The target was a type I restriction modification DNA specificity domain-containing protein.

Target sequence: MTLKNYKTAKITEVADILGRPKKGTIYPEGCIGIQVSASKGETIYLDYDQEVDSKYVVVRPRGIIPYYLHLIVQRSMPVFLHRYRQGLNISAHDIRHMDITYHLDNEIQAHIALLMRTMEGKKE

Starting minibinder sequence: NKMTFKELVELILRLIRYIQKNGFSSLSPKQRRKVRRLFERLLSGGADEEELEELAEEIEEEMAQ

In silico complex, binder last:
Amino acid sequence: MTLKNYKTAKITEVADILGRPKKGTIYPEGCIGIQVSASKGETIYLDYDQEVDSKYVVVRPRGIIPYYLHLIVQRSMPVFLHRYRQGLNISAHDIRHMDITYHLDNEIQAHIALLMRTMEGKKE
Amino acid sequence: NKMTFKELVELILRLIRYIQKNGFSSLSPKQRRKVRRLFERLLSGGADEEELEELAEEIEEEMAQ
């Protein structure tokens, strides 16, 4: 065990960037929506399969606990917006350039995710 | 006084159980700030282990009341 088992990488190392939602498409639970139109840095986490509003770009976690990635992306949004927002918008392509720093140990990821969900009052 | 991974996990689990039983709003504003600071320090990695130990001890003492 160590709290030193973490890295900084591009979001694409642990996620697929699916782009703007396609009309009528249902995106699976665990995906993350990153607001790119008129963005104030809002992100959403899909707690169930659903359609996604056109103002988001959809990101699908891969090899990382999905809710934990949502928390990491939320942490990264202020710096990301500062660098990449042009006026009120972010290019969907620029999501690939997001730097994230995250724990590599899945157990740590899971406990952090559970703590945050517990603080929010959501029980699974 | 180095905190092991197992000790940190056990602290997090005790904190989770406490909040599940009592609600996060049952904590004082000061306690809530400490728990949020623990979360923020844990989130991405690279946290100062001594600071985590101090926060953990303060939180456990307050929960033991």

All structures and binding effects described here were predicted by computation, and none was measured.

## Design 1: I12L/F39Q

The double mutant I12L/F39Q underperformed the starting design by a wide margin in silico. F39, in the binder's second helix, had rested against target L71, I112 and M116, whereas glutamine kept only M116. In the first helix, I12 had leaned on target H111, which leucine merely grazed. Backbone hydrogen bonds to target Y68 and R75 also disappeared. Placing a polar amide against a hydrophobic patch was a likely cost, although the mutations were not separated. The starting sequence remained the working design.

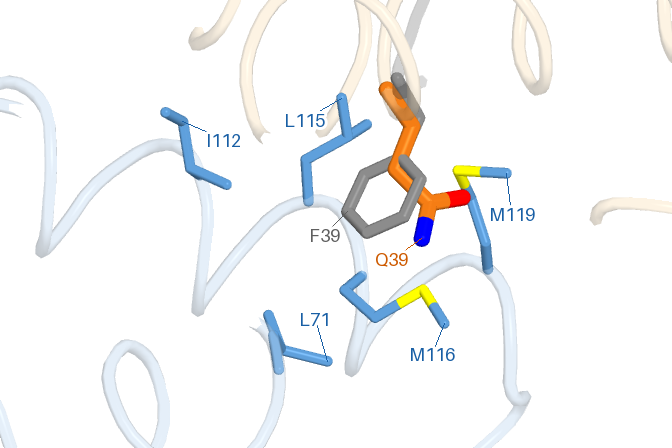
F39Q beside target L71, I112, L115, M116 and M119, with the old side chain gray, the new one orange and target residues blue. These views use one predicted model apiece and draw its polar contacts as dashes; some don't hold up in repeat predictions, and the text doesn't count them.

## Design 2: I16V/S44R

I16V/S44R outperformed the starting design in silico. Valine, though smaller than isoleucine, preserved the first helix's contacts with target L114, L115 and T118. In the loop after the second helix, R44 still lay against target T101 but lacked serine's hydrogen bond to its backbone. Binder E40 also lost a backbone hydrogen bond to target R75. These contacts did not explain the gain. Both mutations were carried into the working design.

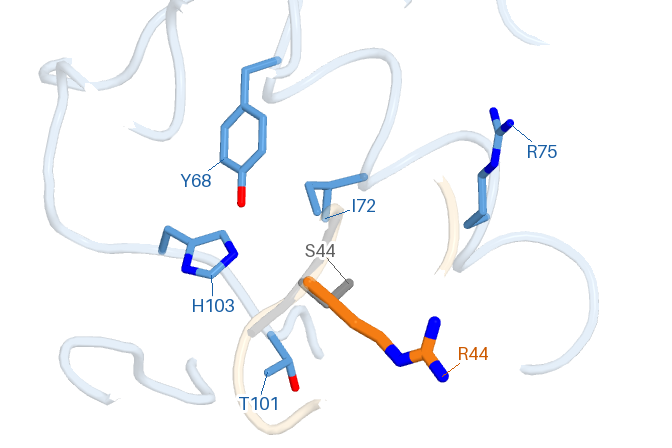
S44R among target Y68, I72, R75, T101 and H103.

## Design 3: I19Y/L42S/R44N

With I19Y/L42S/R44N, the binder fell far short of the working design in silico, and no reliable bound structure emerged. Binder I19 had touched target T118, and R44 had touched target T101. L42, late in the second helix, had contacted target I112 while its backbone hydrogen-bonded to H103. Serine may have removed hydrophobic support there, or tyrosine may have crowded position 19, but neither idea could be checked without a dependable model.

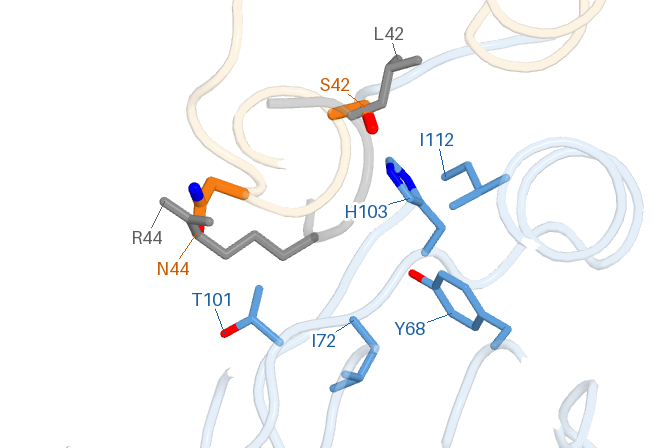
R44N and L42S, laid onto the earlier design's pose, with target Y68, I72, T101, H103 and I112.

## Design 4: R36W/R44N

R36W/R44N performed about as well as the working design in silico. In the second helix, R36 had only brushed target M119, while tryptophan lay against both M116 and M119. N44 kept the contact with target T101 and hydrogen-bonded to its backbone and to R75, but the salt bridge from binder E40 to target R75 was lost. Gains and losses may have cancelled, and neither mutation was kept. The tolerance of R44N here pointed toward I19Y or L42S as the trouble in design 3.

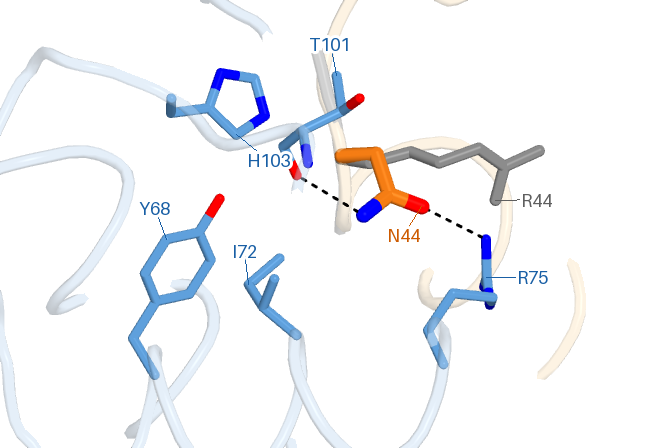
R44N with target Y68, I72, R75, T101 and H103.

## Design 5: R44A/G45Y

The adjacent loop mutations R44A/G45Y underperformed heavily in silico. Alanine gave up the contact with target T101. Tyrosine reached target Y6, R75 and T101, far more than glycine had, but binder L43 lost its hold on target Y68 and binder E40 lost its salt bridge. A bulky ring in place of a flexible glycine plausibly displaced the end of the second helix, though R44A may have contributed.

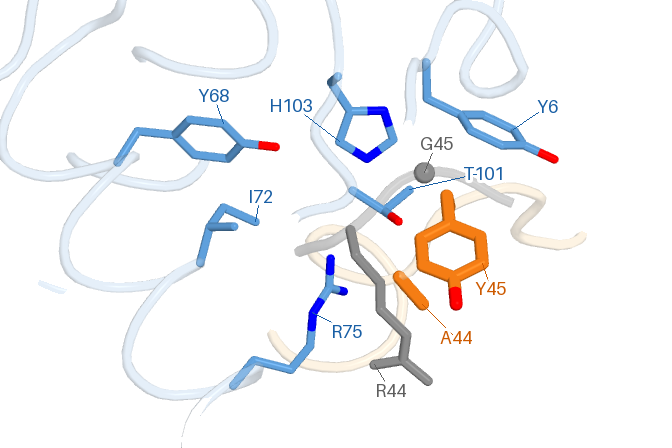
G45Y and R44A near target Y6, Y68, I72, R75, T101 and H103.

## Design 6: L13Q/F24Q

In silico, L13Q/F24Q badly underperformed the working design. Q13, in the first helix, stayed against target H111 and added a hydrogen bond to it. F24, in the loop between the first two helices, had covered target M119, but glutamine turned instead to the backbone of G121. Binder L27 and R32 moved against M119, while the E40 salt bridge and the L43 hydrogen bond to target Y68 vanished. The new polar contacts apparently could not replace a ring resting on methionine.

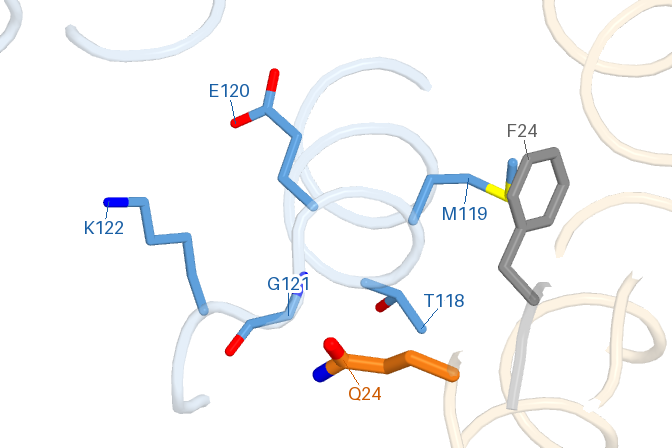
F24Q alongside target T118, M119, E120, G121 and K122.

## Design 7: F5H/R36W

F5H/R36W left performance in silico essentially unchanged. Near the start of the first helix, F5 had contacted target M1, E107 and I108. Histidine exchanged M1 for T2 and added a hydrogen bond to E107. W36 again spanned target M116 and M119, while binder L42 lost contact with target I112. Neither mutation was adopted, but position 5 seemed able to accept a polar side chain.

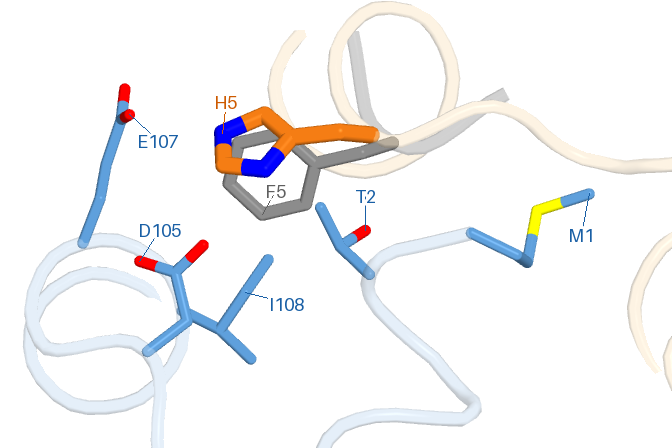
F5H with target M1, T2, D105, E107 and I108.

## Design 8: K2H/F24Q

A large drop in performance in silico followed K2H/F24Q. Binder position 2 made no lasting target contact as either lysine or histidine. Q24 again abandoned target M119, this time for E120 and G121, and binder L27 and R32 again took its place. Since the accompanying mutation made no such contact, this design strengthened the inference that losing F24 was costly.

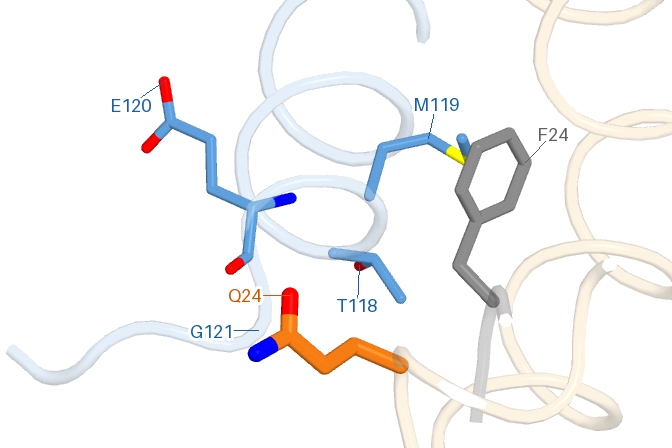
F24Q next to target T118, M119, E120 and G121.

## Design 9: V9Q/F24I

V9Q/F24I also underperformed by a large margin in silico. Q9, in the first helix, retained valine's contact with target H111 and hydrogen-bonded to both E107 and H111. Isoleucine at position 24 still reached target M119. Farther away, however, binder L43 lost contacts with target Y68 and L71, and binder R44 left target T101. Either mutation might have shifted how the binder sat, and the local contacts did not reveal which.

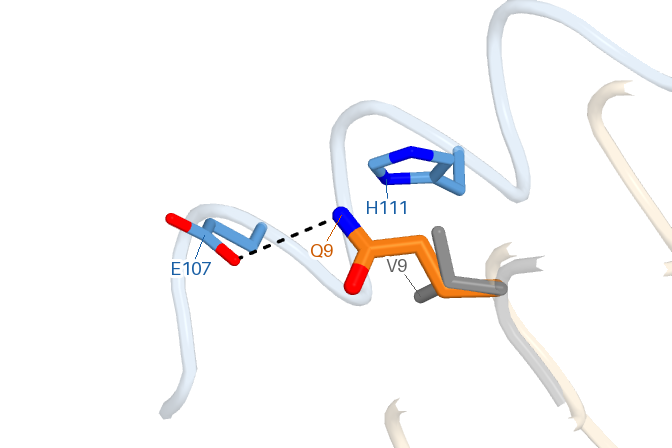
V9Q facing target E107 and H111.

## Design 10: L43D/E49Q

L43D/E49Q greatly underperformed in silico and yielded no trustworthy model of the complex. L43, at the end of the second helix, had nestled among target Y68, L71, I72 and R75. E49, in the third helix, had only skimmed target L3 and K4. L43D was therefore the likelier cause, since a short, charged side chain is costly to bury in a largely hydrophobic site.

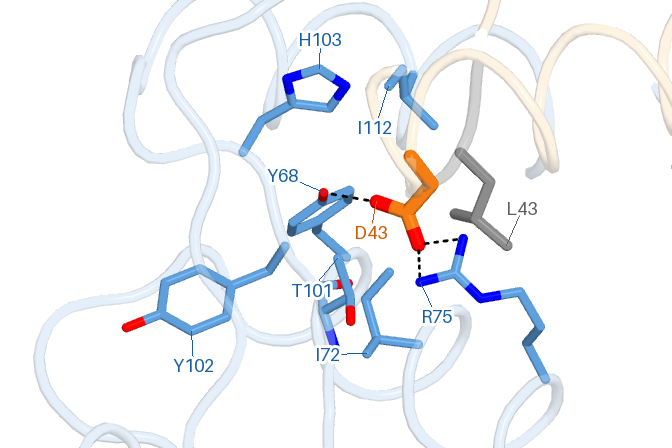
L43D with target Y68, I72, R75, T101, Y102, H103 and I112.

## Design 11: F5R/L13E

The pair F5R/L13E outperformed the working design in silico. R5 preserved phenylalanine's contacts with target M1, E107 and I108 and formed salt bridges with D105 and E107. Arginine suited this site chemically, offering a nonpolar stem and a positive tip for the acidic residues. E13 remained against target H111 and gained a hydrogen bond to it, and binder V9 picked up target E107. The credit could not be divided, and both mutations joined the working design.

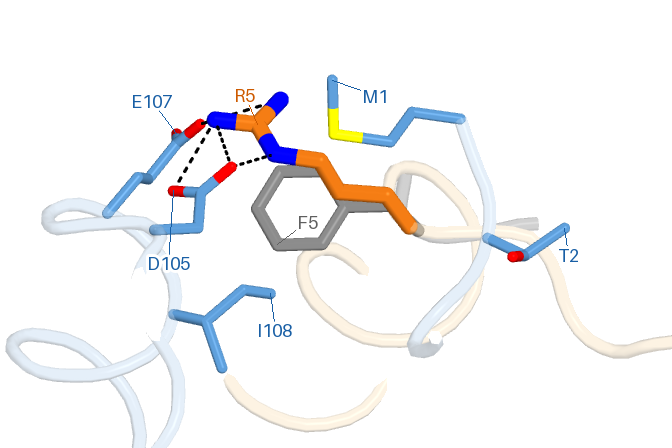
F5R among target M1, T2, D105, E107 and I108.

## Design 12: R5H/L52S

R5H/L52S fell well behind the new working design in silico, a large loss. Histidine, shorter and mostly uncharged, gave up the salt bridges to target D105 and E107 and retained only I108. In the third helix, serine lost the faint contact that L52 had made with target L3. The missing salt bridges offered one explanation, but L52S might also have loosened the binder's own fold.

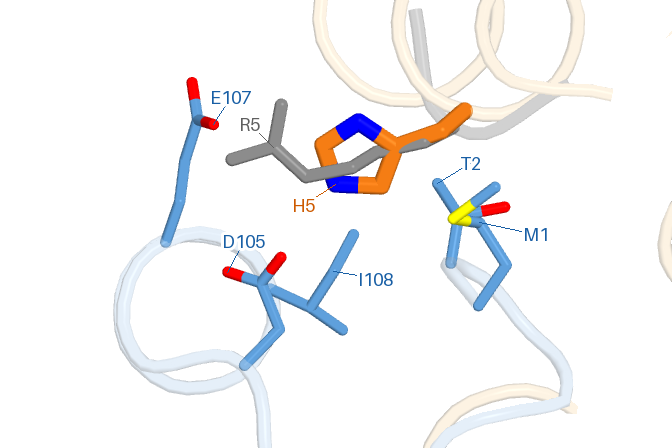
R5H beside target M1, T2, D105, E107 and I108.

## Design 13: F24M/R36Q

F24M/R36Q underperformed the working design in silico. Binder F24 and R36 had both contacted target M119. Methionine maintained that contact, whereas Q36 only grazed target R75, M116 and M119. Thinner coverage of M119 may have been responsible, through the loss of the ring, the shorter side chain at position 36, or both.

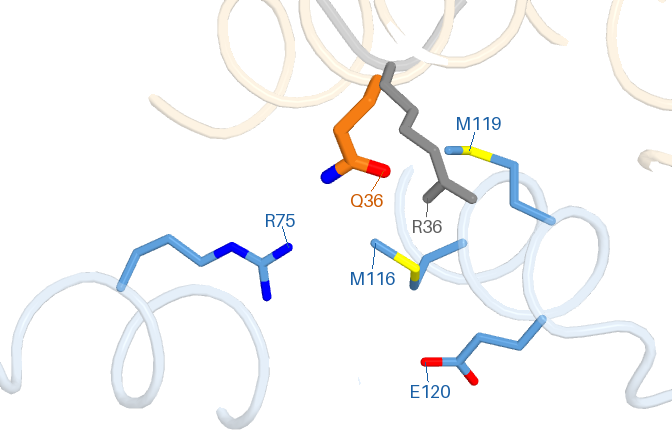
R36Q near target R75, M116, M119 and E120.

## Design 14: R5H/R44K

Combining R5H with R44K produced a binder that underperformed in silico. H5 touched target M1 and I108 but again formed no salt bridges. Lysine preserved the charge at position 44, yet lost arginine's contacts with target I72 and T101 and only approached R75 and H103. The loss was smaller than in design 12, hinting that L52S had carried a cost of its own.

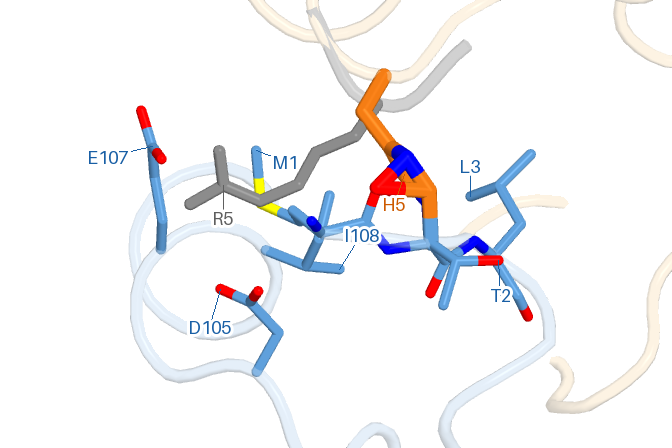
R5H with target M1, T2, L3, D105, E107 and I108.

## Design 15: E13W/L42K

E13W/L42K underperformed severely in silico, with no dependable binding mode. Binder E13 had hydrogen-bonded to target H111, and the backbone of L42 to target H103. Tryptophan may have been too bulky beside H111, and lysine introduced a charge at a position that had been hydrophobic. As in design 3, a polar replacement for L42 coincided with loss of a reliable structure, although it was never tested alone.

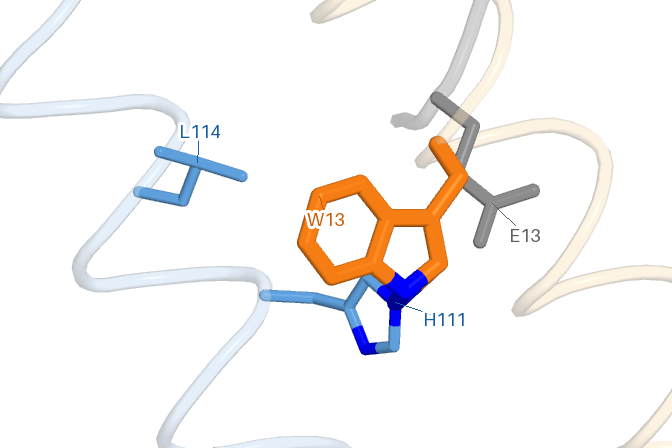
E13W with target H111 and L114.

## Design 16: E13D/F24Q

For E13D/F24Q, the result in silico was far poorer than for the working design. Aspartate kept the hydrogen bond to target H111 but, being shorter, no longer lay against it. Q24 left target M119 for G121. Binder R36 also lost M119, and L43 lost its hydrogen bond to target Y68. F24Q had now accompanied a large loss with each of its partners, making it the main suspect.

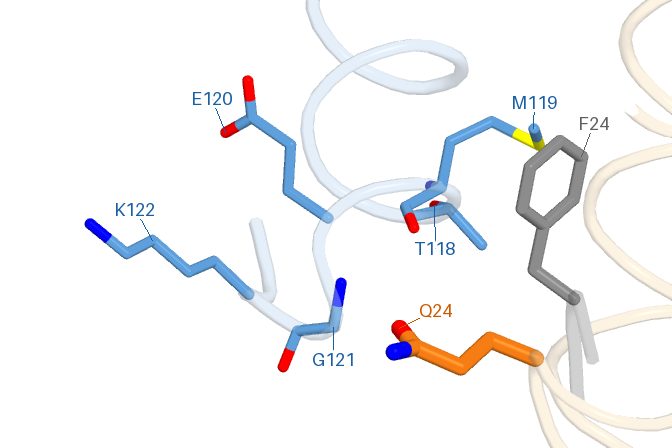
F24Q with target T118, M119, E120, G121 and K122.

## Design 17: V9L/L15I/Q20R

The first-helix mutations V9L/L15I/Q20R outperformed the working design in silico. Leucine kept valine's contacts with target E107 and H111 and extended to I108. I15 and R20 stayed peripheral, with I15 brushing target L115 and R20 brushing target L114 and T118. Binder G46 gained a backbone hydrogen bond with target L3, while R5 withdrew from target I108 and L43 from target L71. Better filling by L9 was a plausible, though unisolated, source of the gain. All three mutations were kept.

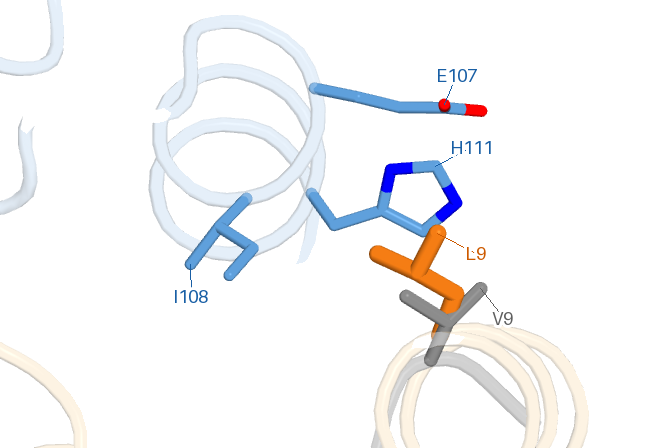
V9L against target E107, I108 and H111.

## The final design

Design 17 was the best overall. It carried F5R/V9L/L13E/L15I/I16V/Q20R/S44R, had a confidently predicted interface, and far outperformed the starting design in silico.

Final minibinder sequence: NKMTRKELLELIERIVRYIRKNGFSSLSPKQRRKVRRLFERLLRGGADEEELEELAEEIEEEMAQ

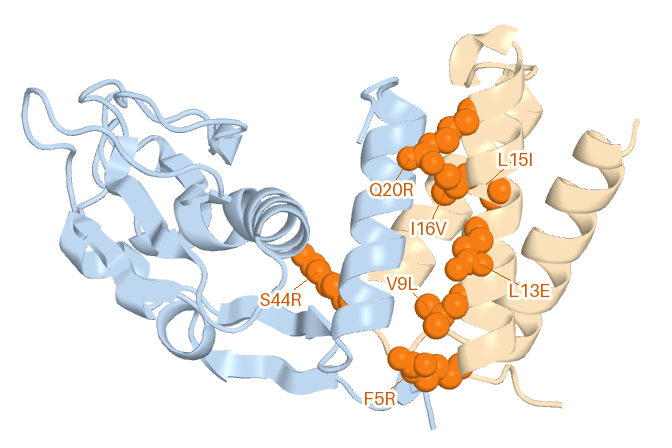
The final complex, with the target pale blue, the binder pale orange and side chains that differ from the start as orange spheres.

## What the predictions favored

The predictions favored a hydrophobic center, with binder F39 against target L71, I112, L115 and M116, L42 against target I112, and L43 against target Y68 and I72. Every design with a polar or charged replacement at one of these positions fared much worse. Phenylalanine was preferred at binder position 24, over target M119, and no design using glutamine, isoleucine or methionine there matched it.

Along the first helix, the favored combination placed arginine at position 5 for target D105 and E107, leucine at 9 for target I108 and H111, I12 and E13 against target H111, and valine at 16 for target L114, L115 and T118. Around the end of the second helix, it retained E40 opposite target R75, arginine or possibly asparagine at 44 beside target T101, and glycine at 45 near target H103.

Because mutations always came in groups, these preferences remained inferences. The predictions argued chiefly against trading hydrophobic contacts for polar ones in the center or at position 24, and against bulky rings at positions 13, 19 and 45. Added hydrogen bonds accompanied a gain only when the hydrophobic anchors stayed in place.